# A helical minibinder against corrinoid adenosyltransferase

A tryptophan stands at the center of this site on corrinoid adenosyltransferase from Veillonellaceae, on a largely helical surface that also carries tyrosines, small alanines and an aspartate. The binder is a 78-residue minibinder that lays two helices across it. All structures here are modelled, and every effect on binding is judged from a prediction model's assessment of the interface rather than measured.

Target sequence: MNAKVYTKTGDKGSTSLYTGERLSKASLRVEAYGTIDELQAVLGVARAFSEHDDIQQVIYGIQKELWQLMADVASLGQEPTITDAHIENLEKIIDSYDAKMEPLTKFIVPGDKKSSALLHQCRTVTRRAERALLRAAESGEAIHEVNIRYLNRLSDCCYMLARAEFEL

Starting binder: GLEEYKKRLLAKLDKAEANGAEFLQEAIPFFEKAIKEAKERGDKEGAEMLEYILYQQIRNHAAFVALINALREEVRAL

Backbone model:
Amino acid sequence: MNAKVYTKTGDKGSTSLYTGERLSKASLRVEAYGTIDELQAVLGVARAFSEHDDIQQVIYGIQKELWQLMADVASLGQEPTITDAHIENLEKIIDSYDAKMEPLTKFIVPGDKKSSALLHQCRTVTRRAERALLRAAESGEAIHEVNIRYLNRLSDCCYMLARAEFEL
Amino acid sequence: GLEEYKKRLLAKLDKAEANGAEFLQEAIPFFEKAIKEAKERGDKEGAEMLEYILYQQIRNHAAFVALINALREEVRAL
Repeated sequence: MNAKVYTKTGDKGSTSLYTGERLSKASLRVEAYGTIDELQAVLGVARAFSEHDDIQQVIYGIQKELWQLMADVASLGQEPTITDAHIENLEKIIDSYDAKMEPLTKFIVPGDKKSSALLHQCRTVTRRAERALLRAAESGEAIHEVNIRYLNRLSDCCYMLARAEFEL
Repeated sequence: GLEEYKKRLLAKLDKAEANGAEFLQEAIPFFEKAIKEAKERGDKEGAEMLEYILYQQIRNHAAFVALINALREEVRAL
């Protein structure tokens, strides 16, 4: 059997989300997922181009946490698997890199290094994902507030990693 | 020289592809477990969304490999 050419899930799943009321709610939730998935993809490319083993490992850890975030967004009526401890870990990562770098005293144009440029894209995509989750929550979708807070801190972490990739 | 530079770049691309494959191999059982659990609790809508998410991870990997291969062709043409 050669299932690599197509996916059975994609053939059926998209039509199940097109009922009238569900299309409206699924569109907001699907938009949020799509933005998180975009973030996952850009982080993967940033990791591939990173010149720092430590940054590569931090990115990988974040990518695995995004699996949990996606599952949280997909799951109805469950407790979130993303917790305050995950957010605190992002803060520790930020603080660790901040301590290694001098205060920013020059204007730096994004794009001078590939992975740094991609991490800045991750920063902005993360902010868009946060807004998408917020909009879904405001429309009445069951969105975990901790998922929104995780994305808020993750954008700060992406900024710090982008600085670290360029400056260190 | 140039040939040594090309070899170093190709080795980095090989490592990147291997790392991406490892990432997909870890993603599959994670989402398969989540899908199974959603089905067991009767969350059909959640299970369908998770199945779509897993499908997108497979597609993301295919797109990443295509990117790596395009970069290999550029390096080999140097």

Each round mutates the parent sequence, meaning the best binder so far, and is compared with it.

## Helix 1 along target Arg47 and Trp67

Round 1 makes Ala34Trp in helix 1, where the alanine has no consistent contact with the target. The calculation finds little difference, and the parent sequence stays. The tryptophan reaches target Ala71, Ser75 and Thr81, and binder Glu45 gains a salt bridge to target Arg29, so added contact does not guarantee a predicted gain.

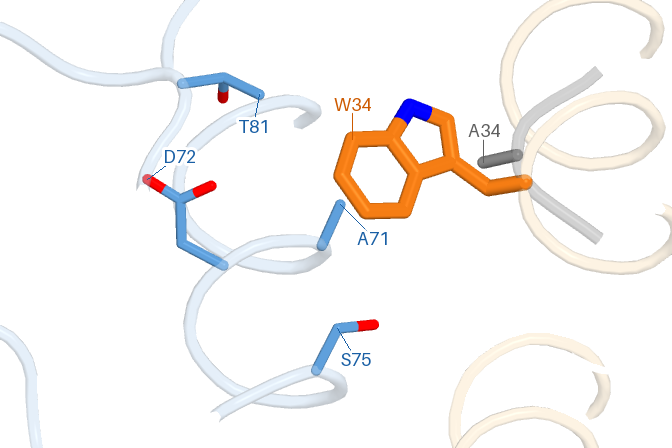
Ala34Trp with target Ala71, Asp72, Ser75 and Thr81, showing the old side chain in gray, the new one in orange and target residues in blue. Throughout, dashed lines are the polar contacts of just the one model drawn; only those that persist from model to model count as bonds in the text.

Round 2 makes Asn19Ser, replacing a helix 1 residue that only grazes target Arg47. The mutation is favored by the calculation and enters the parent sequence. Ser19 hydrogen-bonds to Arg47, and binder Phe23 gains a backbone hydrogen bond with target Tyr60. The shorter side chain may let the helix settle closer.

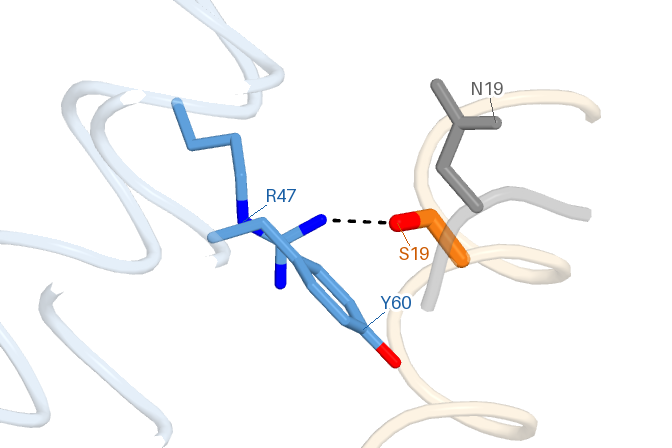
Asn19Ser with target Arg47 and Tyr60.

In round 3, Phe30Leu replaces a helix 1 ring that rests against target Trp67, Gln68 and Ala71. It is expected to reduce affinity sharply. Leucine keeps only Trp67, and binder Arg41 loses its hydrogen bond to target Ser75. Although hydrophobic, leucine probably lacks the breadth to cover this patch.

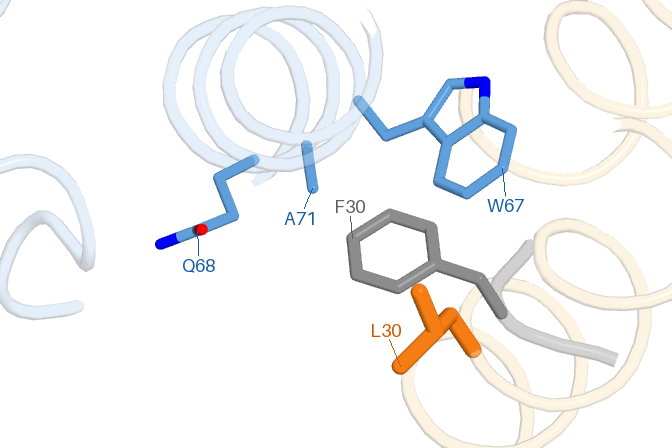
Phe30Leu beside target Trp67, Gln68 and Ala71.

Round 4 pairs Ser19Tyr with Gln57Ser in helix 2, where the old residues hydrogen-bond to target Arg47 and Asp37, respectively. The calculation strongly disfavors the pair. Tyr19 leans on Arg47 without the bond, and Ser57 hardly reaches Asp37. Binder Phe23 also loses its backbone bond, and binder Leu67 leaves target Val45. The missing hydrogen bonds are a plausible cause, but neither mutation can be singled out.

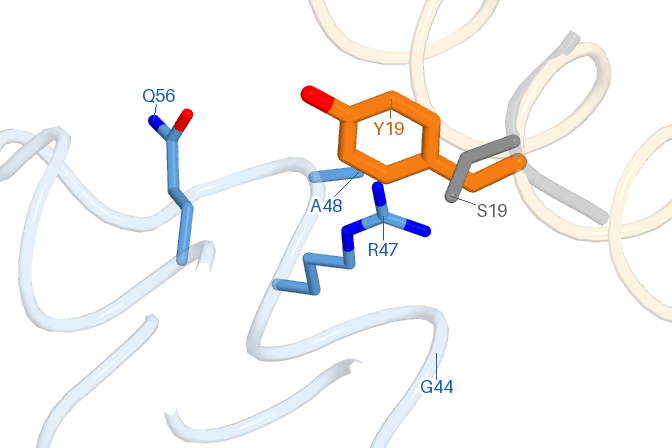
Ser19Tyr, with the old binder laid onto the new pose, near target Gly44, Arg47, Ala48 and Gln56.

Round 5 combines Leu24Tyr, at a helix 1 position clear of the target, with Phe30His on the Trp67 patch. Predicted affinity falls steeply. Tyr24 also stays clear, while His30 keeps target Trp67 and Gln68 but loses Ala71. Hydrogen bonds from binder Phe23 to target Tyr60 and from binder Asp43 to the backbone of target Leu76 disappear. The smaller, more polar ring is the likelier cause, though it is not tested alone.

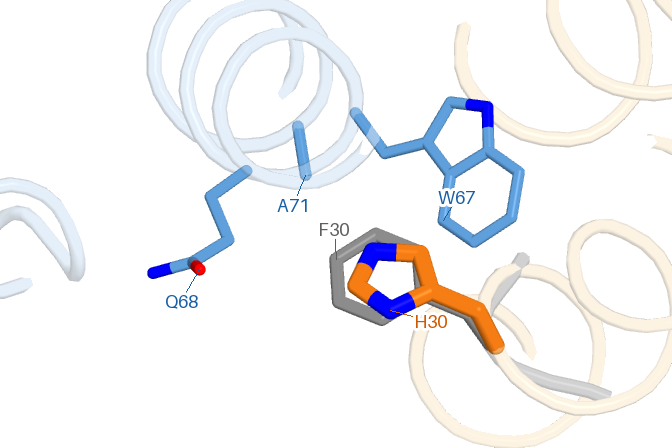
Phe30His with target Trp67, Gln68 and Ala71.

## The Tyr33 side of the target and the binder's turn

Round 6 makes Met49Leu and Gln56Leu in helix 2. The methionine lies against target Leu23, Arg29 and Ala74, and the glutamine against target Tyr33. Expected affinity is essentially unchanged, so the pair is set aside. Leu49 trades Arg29 for Tyr33 and Leu56 shifts to target Asp37, apparently an even exchange of contacts.

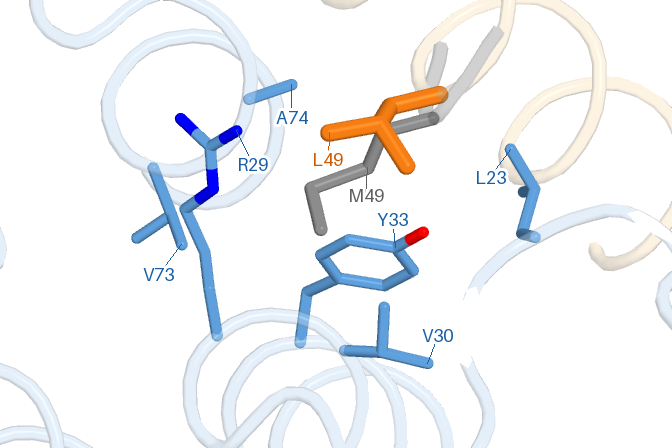
Met49Leu among target Leu23, Arg29, Tyr33 and Ala74.

Round 7 tries Asp43Leu, at the loop residue bonded to the target's Leu76 backbone, and Tyr52Leu, at a helix 2 ring touching target Tyr33. The calculation has no clear preference, and the parent sequence stands. Leu43 meets target Gln78, Leu52 only brushes target Thr7, Gly20 and Tyr33, and binder Arg41 loses its bond to Ser75. These outlying contacts seem to contribute little.

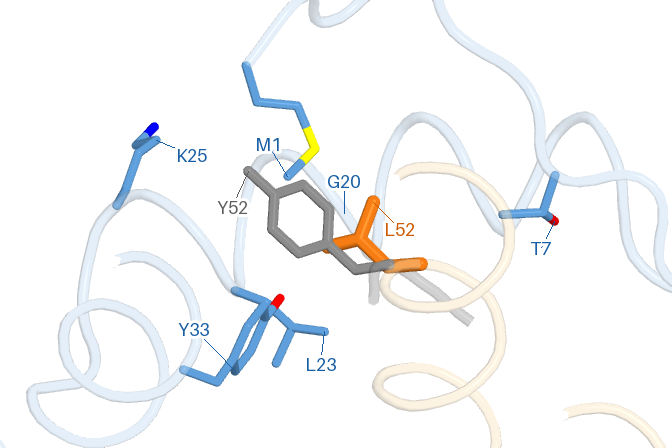
Tyr52Leu near target Thr7, Gly20, Leu23 and Tyr33.

In round 8, Ile35Gly removes a helix 1 side chain with no lasting target contact. The change is computed to be neutral and is not kept. Glycine makes no contact either. The bond from binder Arg41 to target Ser75 goes again, which suggests that its loss does not account for round 3.

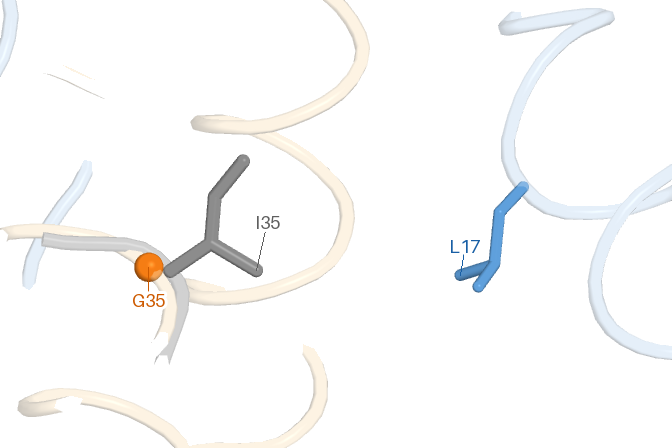
Ile35Gly with target Leu17.

## The binder's aromatic contacts

Round 9 joins Lys12Met to Phe30Met in helix 1. The lysine skims target Ala48 through Glu51, and the phenylalanine covers target Trp67, Gln68 and Ala71. This variant is heavily disfavored by the calculation. Met12 settles on target Phe49, Met30 holds only Trp67, and the hydrogen bonds lost in round 5 are again absent. The effects cannot be separated, but the resemblance to Phe30Leu points to the missing ring.

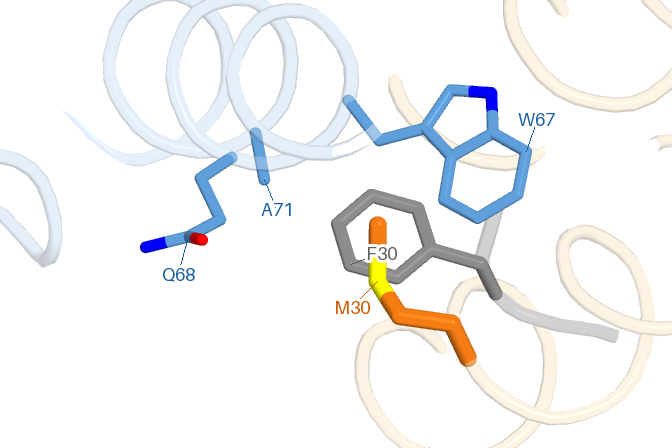
Phe30Met beside target Trp67, Gln68 and Ala71.

Round 10, Tyr52Phe, takes the hydroxyl off the ring that meets target Tyr33. Predicted affinity holds level, and tyrosine remains in the parent sequence. Phe52 keeps Tyr33 and adds target Tyr18, so the hydroxyl appears dispensable.

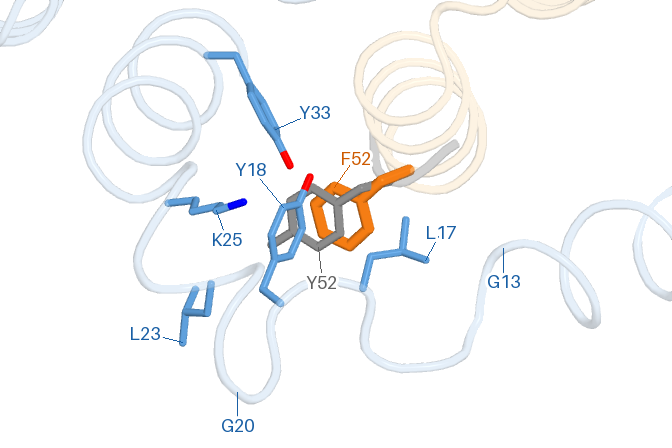
Tyr52Phe with target Leu17, Tyr18, Gly20 and Tyr33.

Round 11 makes Glu22Phe and Phe23Val in helix 1. The glutamate lightly touches target Tyr60, while the phenylalanine nestles among target Gln40, Tyr60, Gln63, Lys64 and Trp67. A large reduction in affinity is expected. Val23 retains only Tyr60 and Trp67 and loses the backbone hydrogen bond, and binder Asp43 releases target Leu76. Phe22 lies on Tyr60 and binder Phe64 gains target Val45, but these probably cannot make up for the space valine leaves empty.

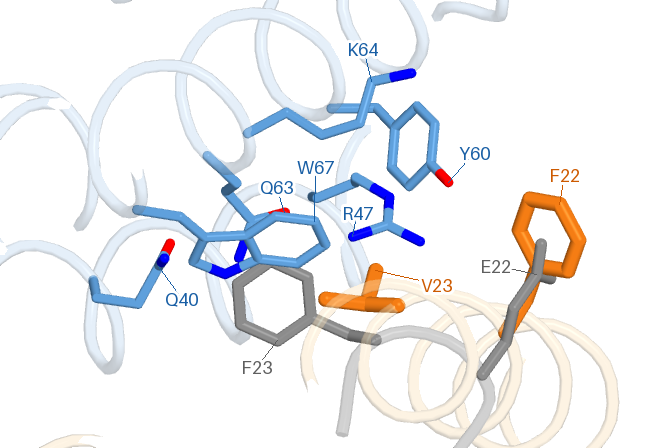
Phe23Val and Glu22Phe with target Gln40, Tyr60, Gln63, Lys64 and Trp67.

## Helix 2 along target Asp37 and Ala74

Round 12 brings Ile53Gly and Asn60Asp to helix 2. The isoleucine sits against target Tyr33 and Met70, and the asparagine hydrogen-bonds to target Asp37. The calculation favors the pair, and both join the parent sequence. Gly53 scarcely touches those neighbors, but binder Phe31 now reaches Met70 and binder Met49 gains a backbone hydrogen bond with Tyr33. Removing bulk may allow a closer fit, despite glycine's usual cost in a helix. Asp60 puts a negative charge near Asp37, which does not explain a gain, and neither mutation is isolated.

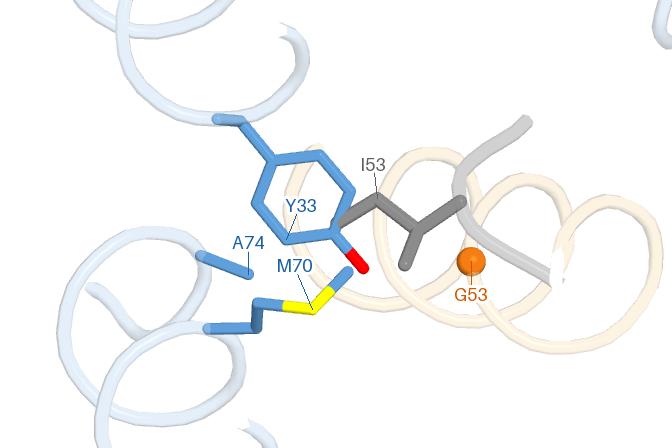
Ile53Gly with target Tyr33, Met70 and Ala74.

Round 13 combines Glu22Gln, at the fringe of target Tyr60, with Gln56Leu, whose glutamine now touches and hydrogen-bonds to target Asp37. Together they are expected to enhance affinity, and both are carried forward. Gln22 stays at the fringe, and Leu56 rests against Asp37. Binder Gln57 gains a hydrogen bond to target Gln40, and binder Asp60 meets target Ala41, suggesting a better seated helix. Gln56Leu is also part of the neutral pair in round 6, so the gain may depend on the new surroundings or on Glu22Gln.

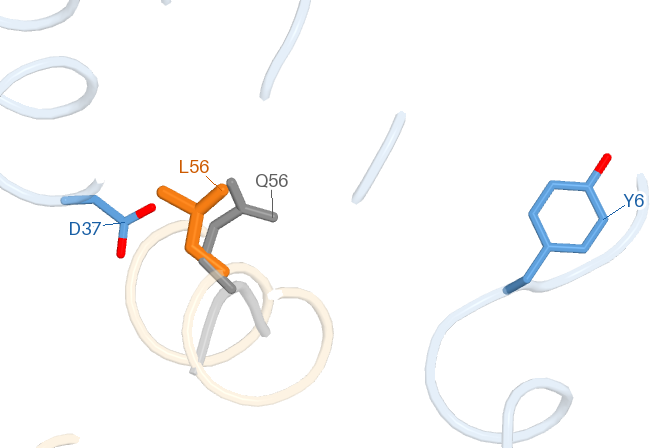
Gln56Leu near target Tyr6 and Asp37.

In round 14, Gln57Asp replaces an amide that hydrogen-bonds to target Asp37, Gln40 and Trp67. It is disfavored by the calculation and dropped. Aspartate makes none of those bonds and sits near the negative Asp37, so short reach and repulsion probably both contribute.

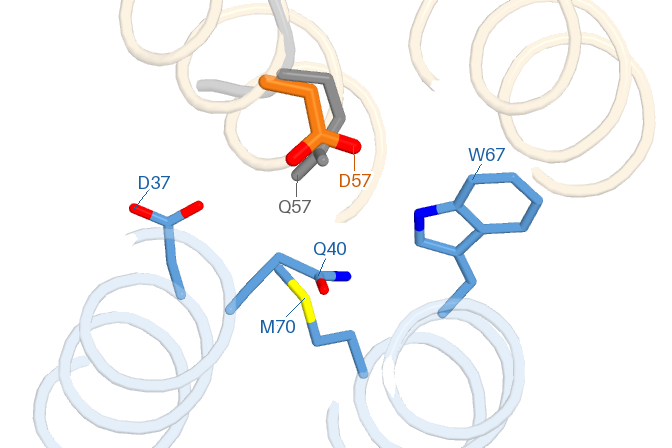
Gln57Asp among target Asp37, Gln40, Trp67 and Met70.

Round 15 makes Leu56Thr at the residue resting against target Asp37. The mutation is expected to reduce affinity, and leucine stays. Thr56 hydrogen-bonds to Asp37 and binder Asp43 re-engages target Leu76. However, binder Phe31 loses target Met70, and target Tyr33 loses both its bond with binder Met49 and its contact with binder Tyr52. The small, beta-branched residue may unsettle the helix at a cost its hydrogen bond cannot repay.

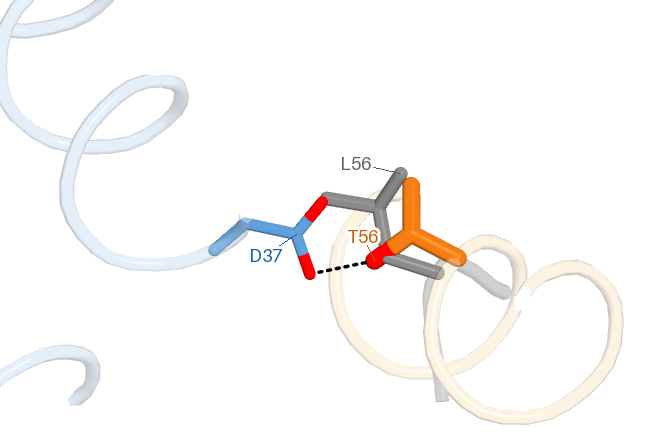
Leu56Thr beside target Asp37.

Round 16 makes Gly46Leu and Leu50Trp near the start of helix 2. The glycine just reaches target Ala74, and the leucine covers target Ala71 and Ala74. The calculation disfavors this variant. Leu46 takes over Ala74 and Trp50 keeps only Ala71, while binder Phe30 loses target Gln68 and Ala71 and binder Arg41 loses its bond to Ser75. The added bulk seems to crowd Phe30 off part of its patch.

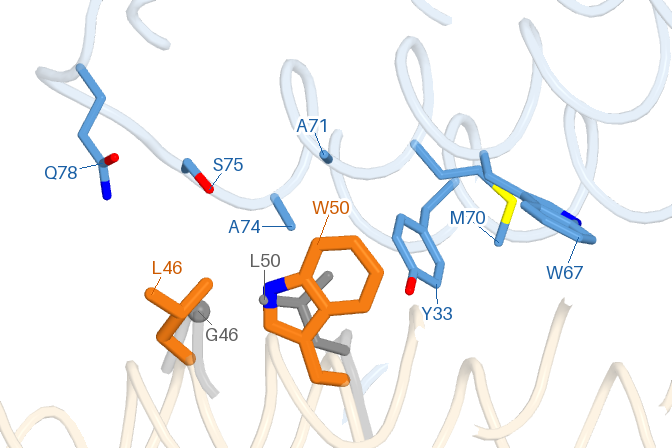
Leu50Trp and Gly46Leu with target Trp67, Met70, Ala71, Ala74 and Ser75.

## The whole interface

The best design is the round 13 sequence, carrying Asn19Ser, Glu22Gln, Ile53Gly, Gln56Leu and Asn60Asp. The calculation strongly favors it over the start, and its interface is predicted with confidence.

Final binder: GLEEYKKRLLAKLDKAEASGAQFLQEAIPFFEKAIKEAKERGDKEGAEMLEYGLYLQIRDHAAFVALINALREEVRAL

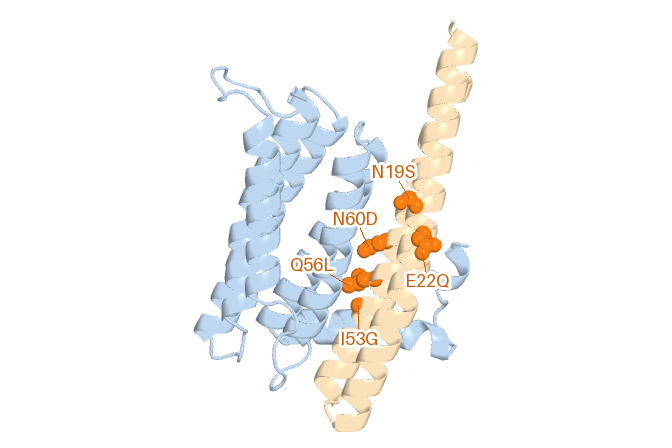
The final complex, with the target in pale blue, the binder in pale orange and side chains that differ from the start as orange spheres.

The predictions favor a binder that flanks target Trp67 with phenylalanines at positions 23 and 30. Every variant replacing either is strongly disfavored, although only Phe30 is tested alone. They also favor a small hydrogen-bonding residue at binder position 19, facing target Arg47, and a long neutral amide at 57, linking target Asp37, Gln40 and Trp67. Along helix 2, leucine is preferred to threonine at 56, and Gly53 with Asp60 is favored as a pair.

Binder positions 34, 35, 43 and 52 tolerate the changes tried without a predicted gain. The calculations argue against shrinking the central rings, putting a short or acidic side chain at 57, and enlarging 46 and 50 together over the target's alanines.